Researcher: The target is the bacterial ribonuclease P protein component: MKTDGFLSKQHIRHAGEFDAVFKHGKRVSSGCFVLCYLTMERDYPRLGIVVSKRNCALAVNRNRIKRIIREQFRLKQHALHGIDLVVLLKSSTKKIGDQEQAEWLEKLFSQLIVHCSSPSLN

The starting antibody Fv, with its heavy (HC) and light (LC) chains each numbered sequentially, is: VH: EVQLVQSGAEVKKPGESLKISCKGSGYDVKSSFIGWVRQMPGKGLEWMGIIHLYFGASRYSPSFQGQVTISADKSITTAYLQWSSLKASDTAMYYCARLNRGRPYAMDYWGQGTLVTVSS VL: DIVMTQTPLSSPVTLGQPASISCRSSQSLVYYEGSSFLSWLQQRPGQPPRLLIYKASNRYSGVPDRFSGSGAGTDFTLKISRVEAEDVGVYYCMQLYDHPRTFGGGTKVEIK

Modelled complex:
């Protein structure tokens, strides 16, 4: 049976849940991306994605970024159990190539794995 | 059933290298971190560092950074603790333990320990 | 580093009587949602550590109900309501809140 799926229960859907992560969560940043995360009492992780038209005007590009984020989450999800994670595009991708974007996201997810081993930012 | 089985006791001389192991079974290695803990003779427990078995991401306690190497071989679900040049002060019992970040949020399983003795 | 201070260092106890072990952290271990990230471990003579209590007050599976944890923030207590011979050993608190993880100095429980 496949164990690297991305299930419906793993989606952060409600504004209050996003707000909690932004308000109380830790942050790691690289380039135009920010990963905000909270430790929760769960045995699986959840993901929310914020990619605005302001920072990425074309839908095809927003969808590609979201796909890369979902793939990183899906592949690394077992290291992220108990995490509510929001990935935010905080500035324009205009000067950043597709491969560079993917590399930054992979690097951020790798950093997240180690940092989320404790609730505090340290 | 979850088990962490460590390699056997070691008797070494100062300056020699050593690599000890912690082999896990009975759990999902993709979801688990392995920590290393030192207990010097007659003393308490000291945190050395942690590694994710599958992804290899690691973080050391500042007092052990540069003193040891923590590594993993995900293909055999094994974590390692390694010295390039042992000192007499490295004489201690070394434990590995699994960090569960779900429920319970704790170091829930411990290996049996590996006694390392370093003497002239 | 978060310093964990345990008292007493030694707790000789008559069989069937209670024991109480204190742990104090140099910083709050409370996460935003209210949980305190403190564990209690038991190390019997010649054995590896064993988890007793997680998140200050939650008893781990298979741990007898004579063990209880309490406290929050910086002050924590492990109680054994009726000490049995098998309870002899050294007890440690451990914070999992921050890097690096740190332990208390240990409390030896023994039968007098």
């Amino acid at each position: 049976m496949k164990t690297d799926g991305f299930l419906s229960k793993q989606h952060i859907r409600h504004a209050g849940e996003f707000d909690a992560v932004f308000k109380h969560g830790k942050r790691v940043s690289s380039g135009c991306f920010v990963l905000c995360y909270l430790t929760m009492e769960r045995d699986y992780p959840r993901l929310g994605i914020v990619v605005s038209k302001r920072n990425c005007a074309l839908a095809v590009n927003r969808n590609r970024i979201k796909r890369i984020i979902r793939e990183q989450f899906r592949l690394k999800q077992h290291a992220l159990h108990g995490i509510d994670l929001v990935v935010l595009l905080k500035s324009s991708t205009k000067k950043i190539g597709d491969q560079e974007q993917a590399e930054w996201l992979e690097k951020l997810f790798s950093q997240l794995i180690v940092h989320c081993s404790s609730p505090s930012l340290n | 059933e979850v088990q962490l089985v460590q390699s056997g006791a070691e008797v070494k001389k100062p300056g020699e290298s050593l690599k000890i192991s912690c082999k896990g079974s009975g759990y999902d290695v993709k979801s688990s971190f392995i920590g290393w803990v030192r207990q010097m003779p007659g003393k308490g427990l000291e945190w050395m560092g942690i590694i994710h078995l599958y992804f290899g991401a690691s973080r050391y306690s500042p007092s052990f950074q540069g003193q040891v190497t923590i590594s993993a071989d995900k293909s055999i679900t094994t974590a390692y603790l390694q010295w390039s040049s042992l000192k007499a002060s490295d004489t201690a019992m070394y434990y590995c333990a699994r960090l569960n970040r779900g429920r319970p949020y704790a170091m829930d399983y411990w290996g049996q320990g590996t006694l390392v003795t370093v003497s002239s | 580093d978060i310093v964990m201070t345990q008292t007493p260092l030694s707790s000789p106890v008559t069989l069937g009587q209670p024991a109480s072990i204190s742990c104090r952290s140099s910083q709050s271990l409370v996460y935003y949602e209210g949980s305190s990230f403190l564990s209690w471990l038991q190390q019997r003579p010649g054995q590896p550590p064993r988890l007793l209590i997680y998140k200050a007050s939650n008893r781990y599976s298979g741990v007898p109900d004579r063990f209880s944890g309490s406290g929050a923030g910086t002050d924590f207590t492990l109680k054994i309501s009726r000490v049995e011979a098998e309870d002899v050993g050294v007890y440690y608190c451990m914070q999992l809140y921050d890097h690096p993880r740190t332990f208390g100095g240990g409390t030896k429980v023994e039968i007098k």

Modeller: All structures and binding changes discussed here are computed predictions, not laboratory measurements.

Researcher: What does the first step, HC R59W in CDR-H2, do?

Modeller: Predicted binding is weaker. The arginine rests against target V114 and hydrogen-bonds to the backbone of target N122. Tryptophan may lack the flexible reach for this, but the variant cannot be placed reliably on the target.

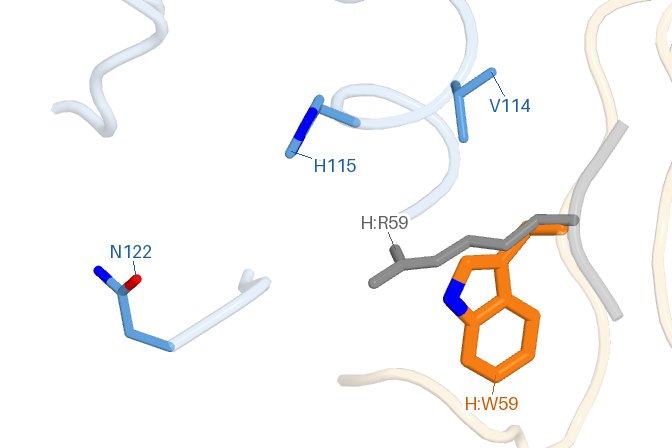
HC R59W, with the old side chain in gray, the new in orange, and target V114, H115 and N122 in blue. In every panel, a dashed line is a polar contact in that particular model; the discussion ignores those that don't recur across predictions.

Researcher: And HC H52M/R59Y, both in that loop?

Modeller: The pair underperforms badly in silico. Besides replacing the arginine, it removes a histidine ring lying against target A79 and I113. The new contacts are uncertain, and neither substitution can be blamed alone.

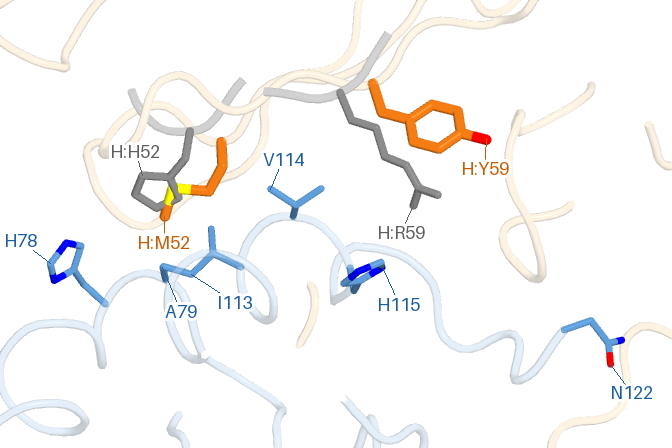
HC H52M/R59Y with target A79, I113, V114 and N122.

Researcher: What about HC K30V/F55L, spanning CDR-H1 and CDR-H2?

Modeller: Predicted binding is much weaker. HC K30 forms a salt bridge with target D4 and contacts H78 and the A79 backbone, while HC F55 lies against target K76, A79 and I113. Losing the charge, the broad aromatic face or both could matter, though no dependable structure emerges.

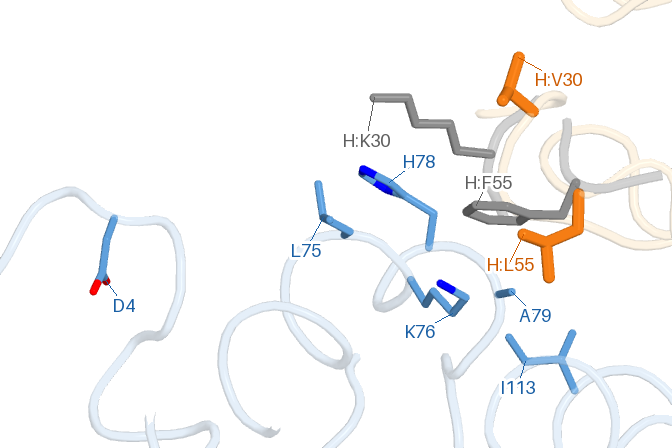
HC K30V/F55L with target D4, K76, H78, A79 and I113.

Researcher: How does HC S58F in CDR-H2 fare?

Modeller: It is predicted to be harmless, with no gain. Serine and phenylalanine both only graze target V114, so the ring adds little. Elsewhere, HC R101 stops packing against target S117. The starting design stays.

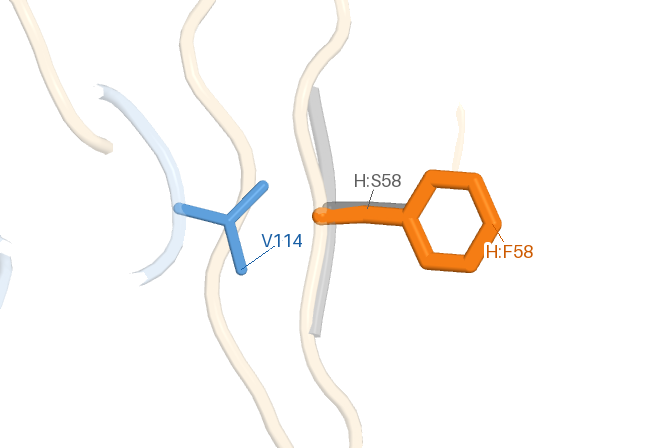
HC S58F beside target V114.

Researcher: And HC S31T in CDR-H1?

Modeller: Predicted binding is about the same. Threonine keeps serine's contact with target H78 and also reaches H81, while HC R59 comes near the similarly positive target K26. The substitution is not kept.

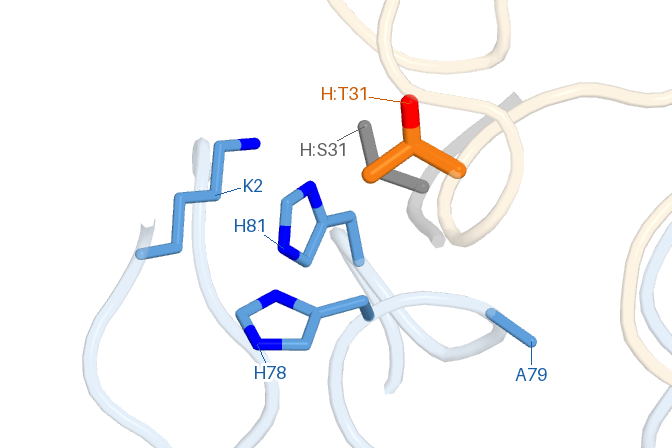
HC S31T with target H78, A79 and H81.

Researcher: What happens with two glutamates, HC A57E/R103E?

Modeller: Together they are predicted to be harmful. In CDR-H2, position 57 trades target I113 for S110. In CDR-H3, position 103 loses its salt bridge to target E41 and finds no lasting partner. Like charges also meet, LC E33 near target E41 and HC R59 near target K26. Poorer electrostatics may outweigh a new hydrogen bond from LC R101 to target S117.

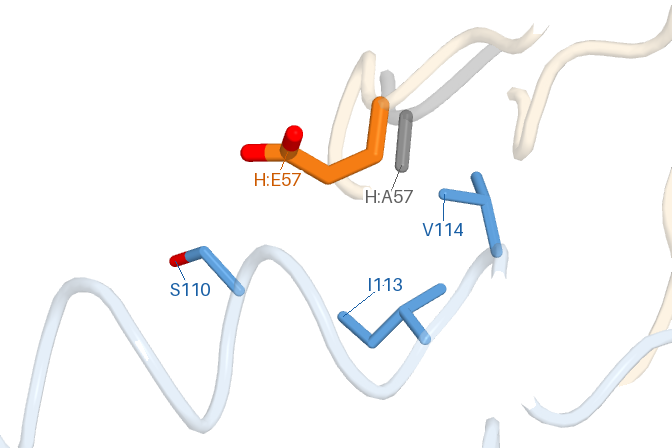
HC A57E with target S110, I113 and V114.

Researcher: What does LC H99Q do in CDR-L3?

Modeller: It leaves predicted binding essentially unchanged. Histidine only brushes target S118 and N122, whereas glutamine hydrogen-bonds to S117, S118 and the V114 backbone. LC R101 also gains a bond to target S117, but LC D98 loses one to target S120. Extra hydrogen bonds may merely replace bonds to water, and the histidine stays.

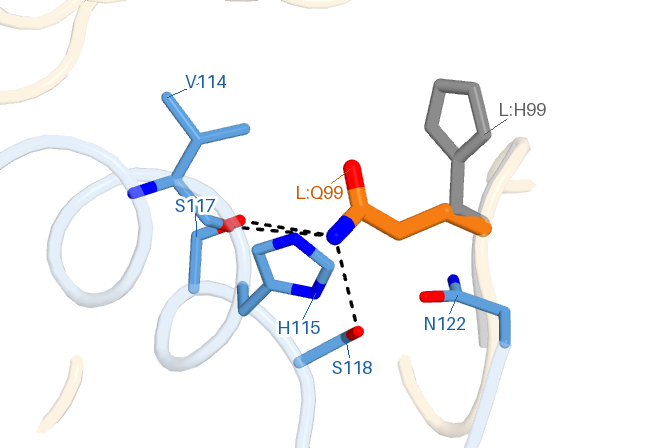
LC H99Q with target V114, S117, S118 and N122.

Researcher: Back in CDR-H1, what about HC S31L?

Modeller: It ties with the best design so far in silico and is set aside. Leucine touches target H78 just as serine does, and its added bulk finds no new partner.

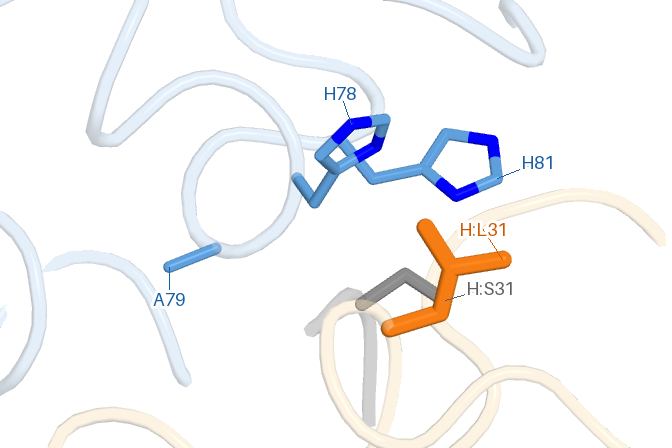
HC S31L with target H78, A79 and H81.

Researcher: And LC R101F in CDR-L3?

Modeller: Predicted binding hardly moves. A hydrogen bond to the target S117 backbone gives way to packing against S118, and LC H99 picks up a bond to target S117, perhaps compensating. The arginine is retained.

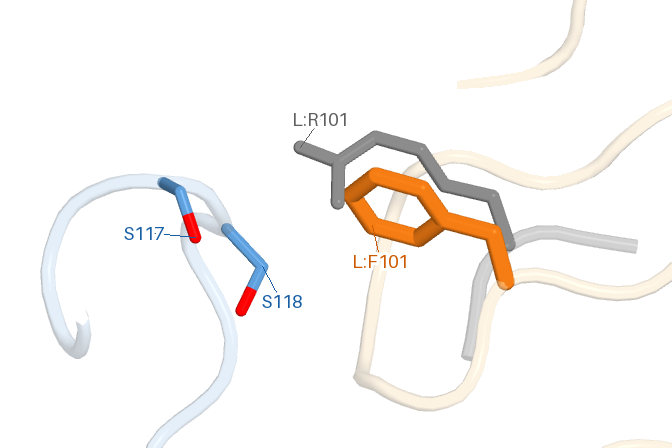
LC R101F with target S117 and S118.

Researcher: What comes of HC K30I/R101Q?

Modeller: Predicted binding is far weaker. HC R101, in CDR-H3, hydrogen-bonds to the target backbone at A79, H81 and C116 and lies against L80, C116 and S117. Glutamine is shorter and neutral, and isoleucine cannot replace the lysine's salt bridge to target D4. Either loss could contribute, as the new arrangement is unresolved.

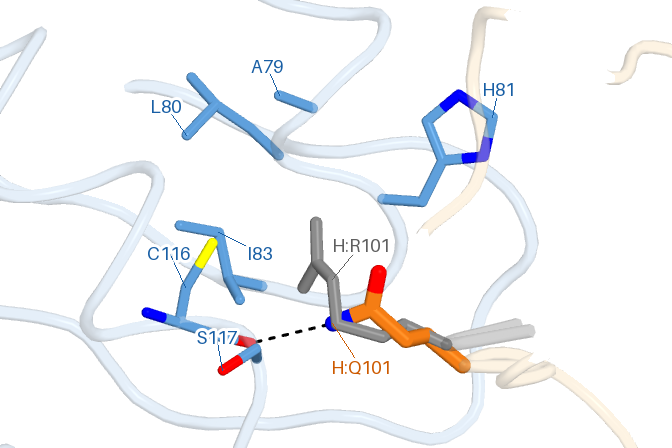
HC R101Q with target A79, H81, C116 and S117.

Researcher: And with methionine instead, HC K30I/R101M?

Modeller: This underperforms the best design so far in silico, though less severely. Methionine might preserve some of arginine's packing, but its side chain cannot donate those hydrogen bonds, and the lysine is again missing. There is no trustworthy structure to check this against.

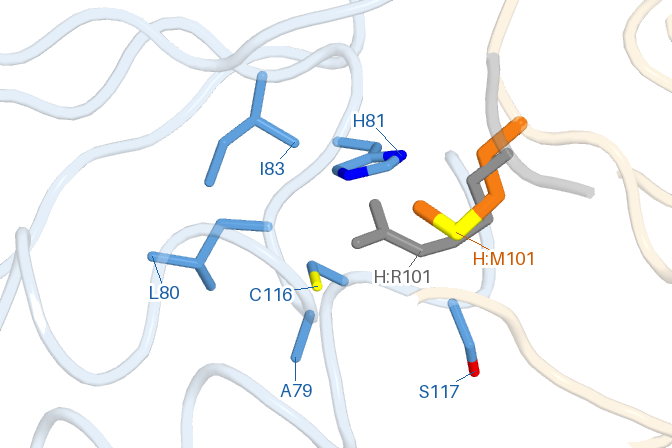
HC R101M with target A79, H81, C116 and S117.

Researcher: What does HC R101V do alone?

Modeller: It is predicted to be harmless, without improving the design. Valine sits against target H81 and S117 and makes a backbone hydrogen bond with H81. HC F33, F55 and R59 gain packing, while HC L99 leaves target S117 and LC K55 loses its salt bridge to target E41. The arginine stays but appears replaceable, which casts suspicion on HC K30I in the preceding pairs without isolating it.

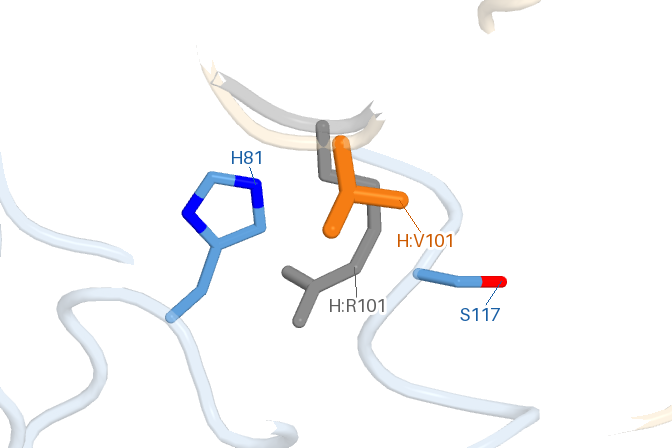
HC R101V with target H81 and S117, the old binder overlaid on the new pose.

Researcher: What about HC A57P/LC Y31F?

Modeller: Predicted binding is stronger, and this becomes the best design so far. Proline contacts target S110 and V114 instead of I113 and may stiffen CDR-H2. In CDR-L1, tyrosine touches target T39 and P119 and bonds to the T39 backbone; phenylalanine gives up that bond and lies along T39, M40 and E41. LC Y32 also reaches target M40, and HC R103 gains a salt bridge to target D43. Closer packing may explain the gain, but the credit cannot be divided between the substitutions.

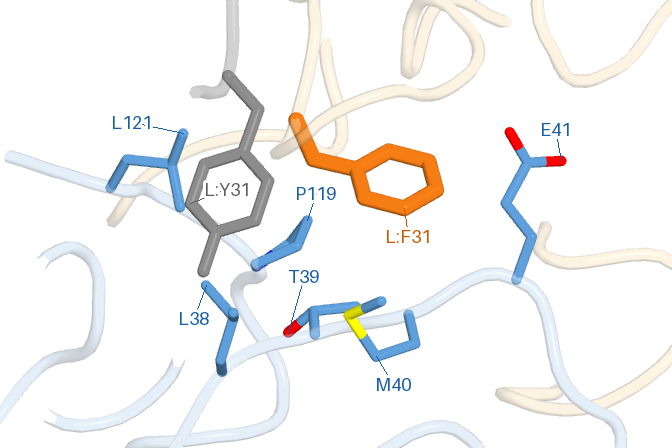
LC Y31F with target T39, M40, E41 and P119.

Researcher: On that design, how does HC F55M/R101G fare?

Modeller: It is predicted to be very harmful. The phenylalanine covers target L75, K76, A79 and I113, and the arginine bonds to the target backbone at H81 and C116 and touches I83. Losing the ring and an entire side chain may loosen both patches, though the resulting complex is too uncertain to tell. Both substitutions are dropped.

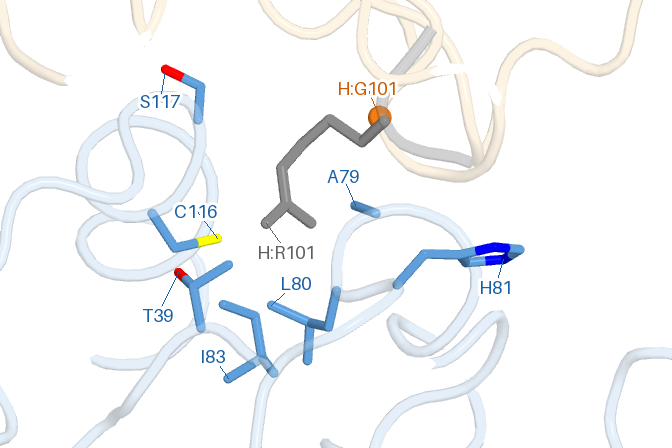
HC R101G with target H81, I83 and C116, the variant overlaid on the earlier design's pose.

Researcher: And HC S31R?

Modeller: It outperforms the best design so far in silico and is kept. Serine touches target H78, whereas arginine lies against H81 and hydrogen-bonds to it. A long side chain with a polar tip may supply what threonine and leucine do not, although those are compared on the starting design.

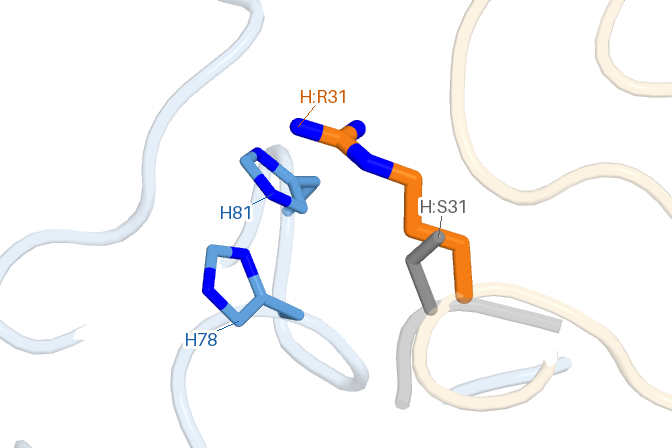
HC S31R with target H78 and H81.

Researcher: Which design is best overall?

Modeller: The one carrying HC S31R/A57P and LC Y31F. Its predicted binding is much stronger than the start's, with moderate confidence in the modelled interface. Its sequence is: VH: EVQLVQSGAEVKKPGESLKISCKGSGYDVKRSFIGWVRQMPGKGLEWMGIIHLYFGPSRYSPSFQGQVTISADKSITTAYLQWSSLKASDTAMYYCARLNRGRPYAMDYWGQGTLVTVSS VL: DIVMTQTPLSSPVTLGQPASISCRSSQSLVFYEGSSFLSWLQQRPGQPPRLLIYKASNRYSGVPDRFSGSGAGTDFTLKISRVEAEDVGVYYCMQLYDHPRTFGGGTKVEIK

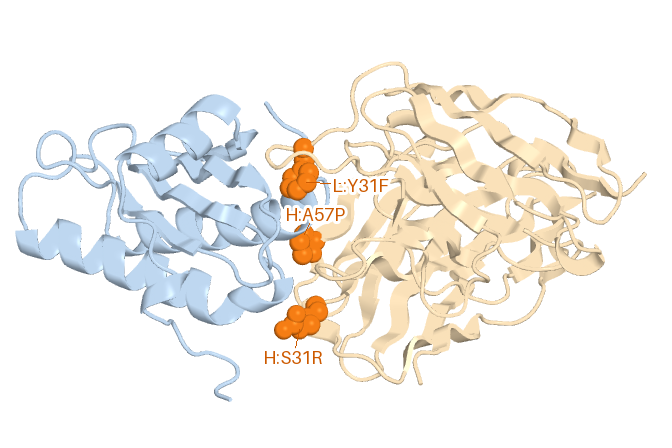
The final complex, with the target pale blue, the binder pale orange, and HC S31R/A57P and LC Y31F as orange spheres.

Researcher: So what does this target want from a binder?

Modeller: The predictions favor rings against the target helices around A79, I113 and V114, supplied by HC F33, H52, F55 and P57, with HC R59 alongside. Target H81 suits a long hydrogen-bond donor at HC 31, and either arginine or valine at HC 101. Aromatics at LC 31 and 32 cover target L38 to E41, though LC F31 is favored only as part of a pair with HC P57. HC Y105 and LC F37 and Y97 surround target P119, while LC K55 and D98 offer opposite charges to target E41 and K26.

The predictions disfavor tryptophan at HC 59, glutamates together at HC 57 and 103, and the paired substitutions that remove HC K30, H52 or F55. Extra bulk at HC 58 or extra hydrogen bonds at LC 99 bring no predicted gain.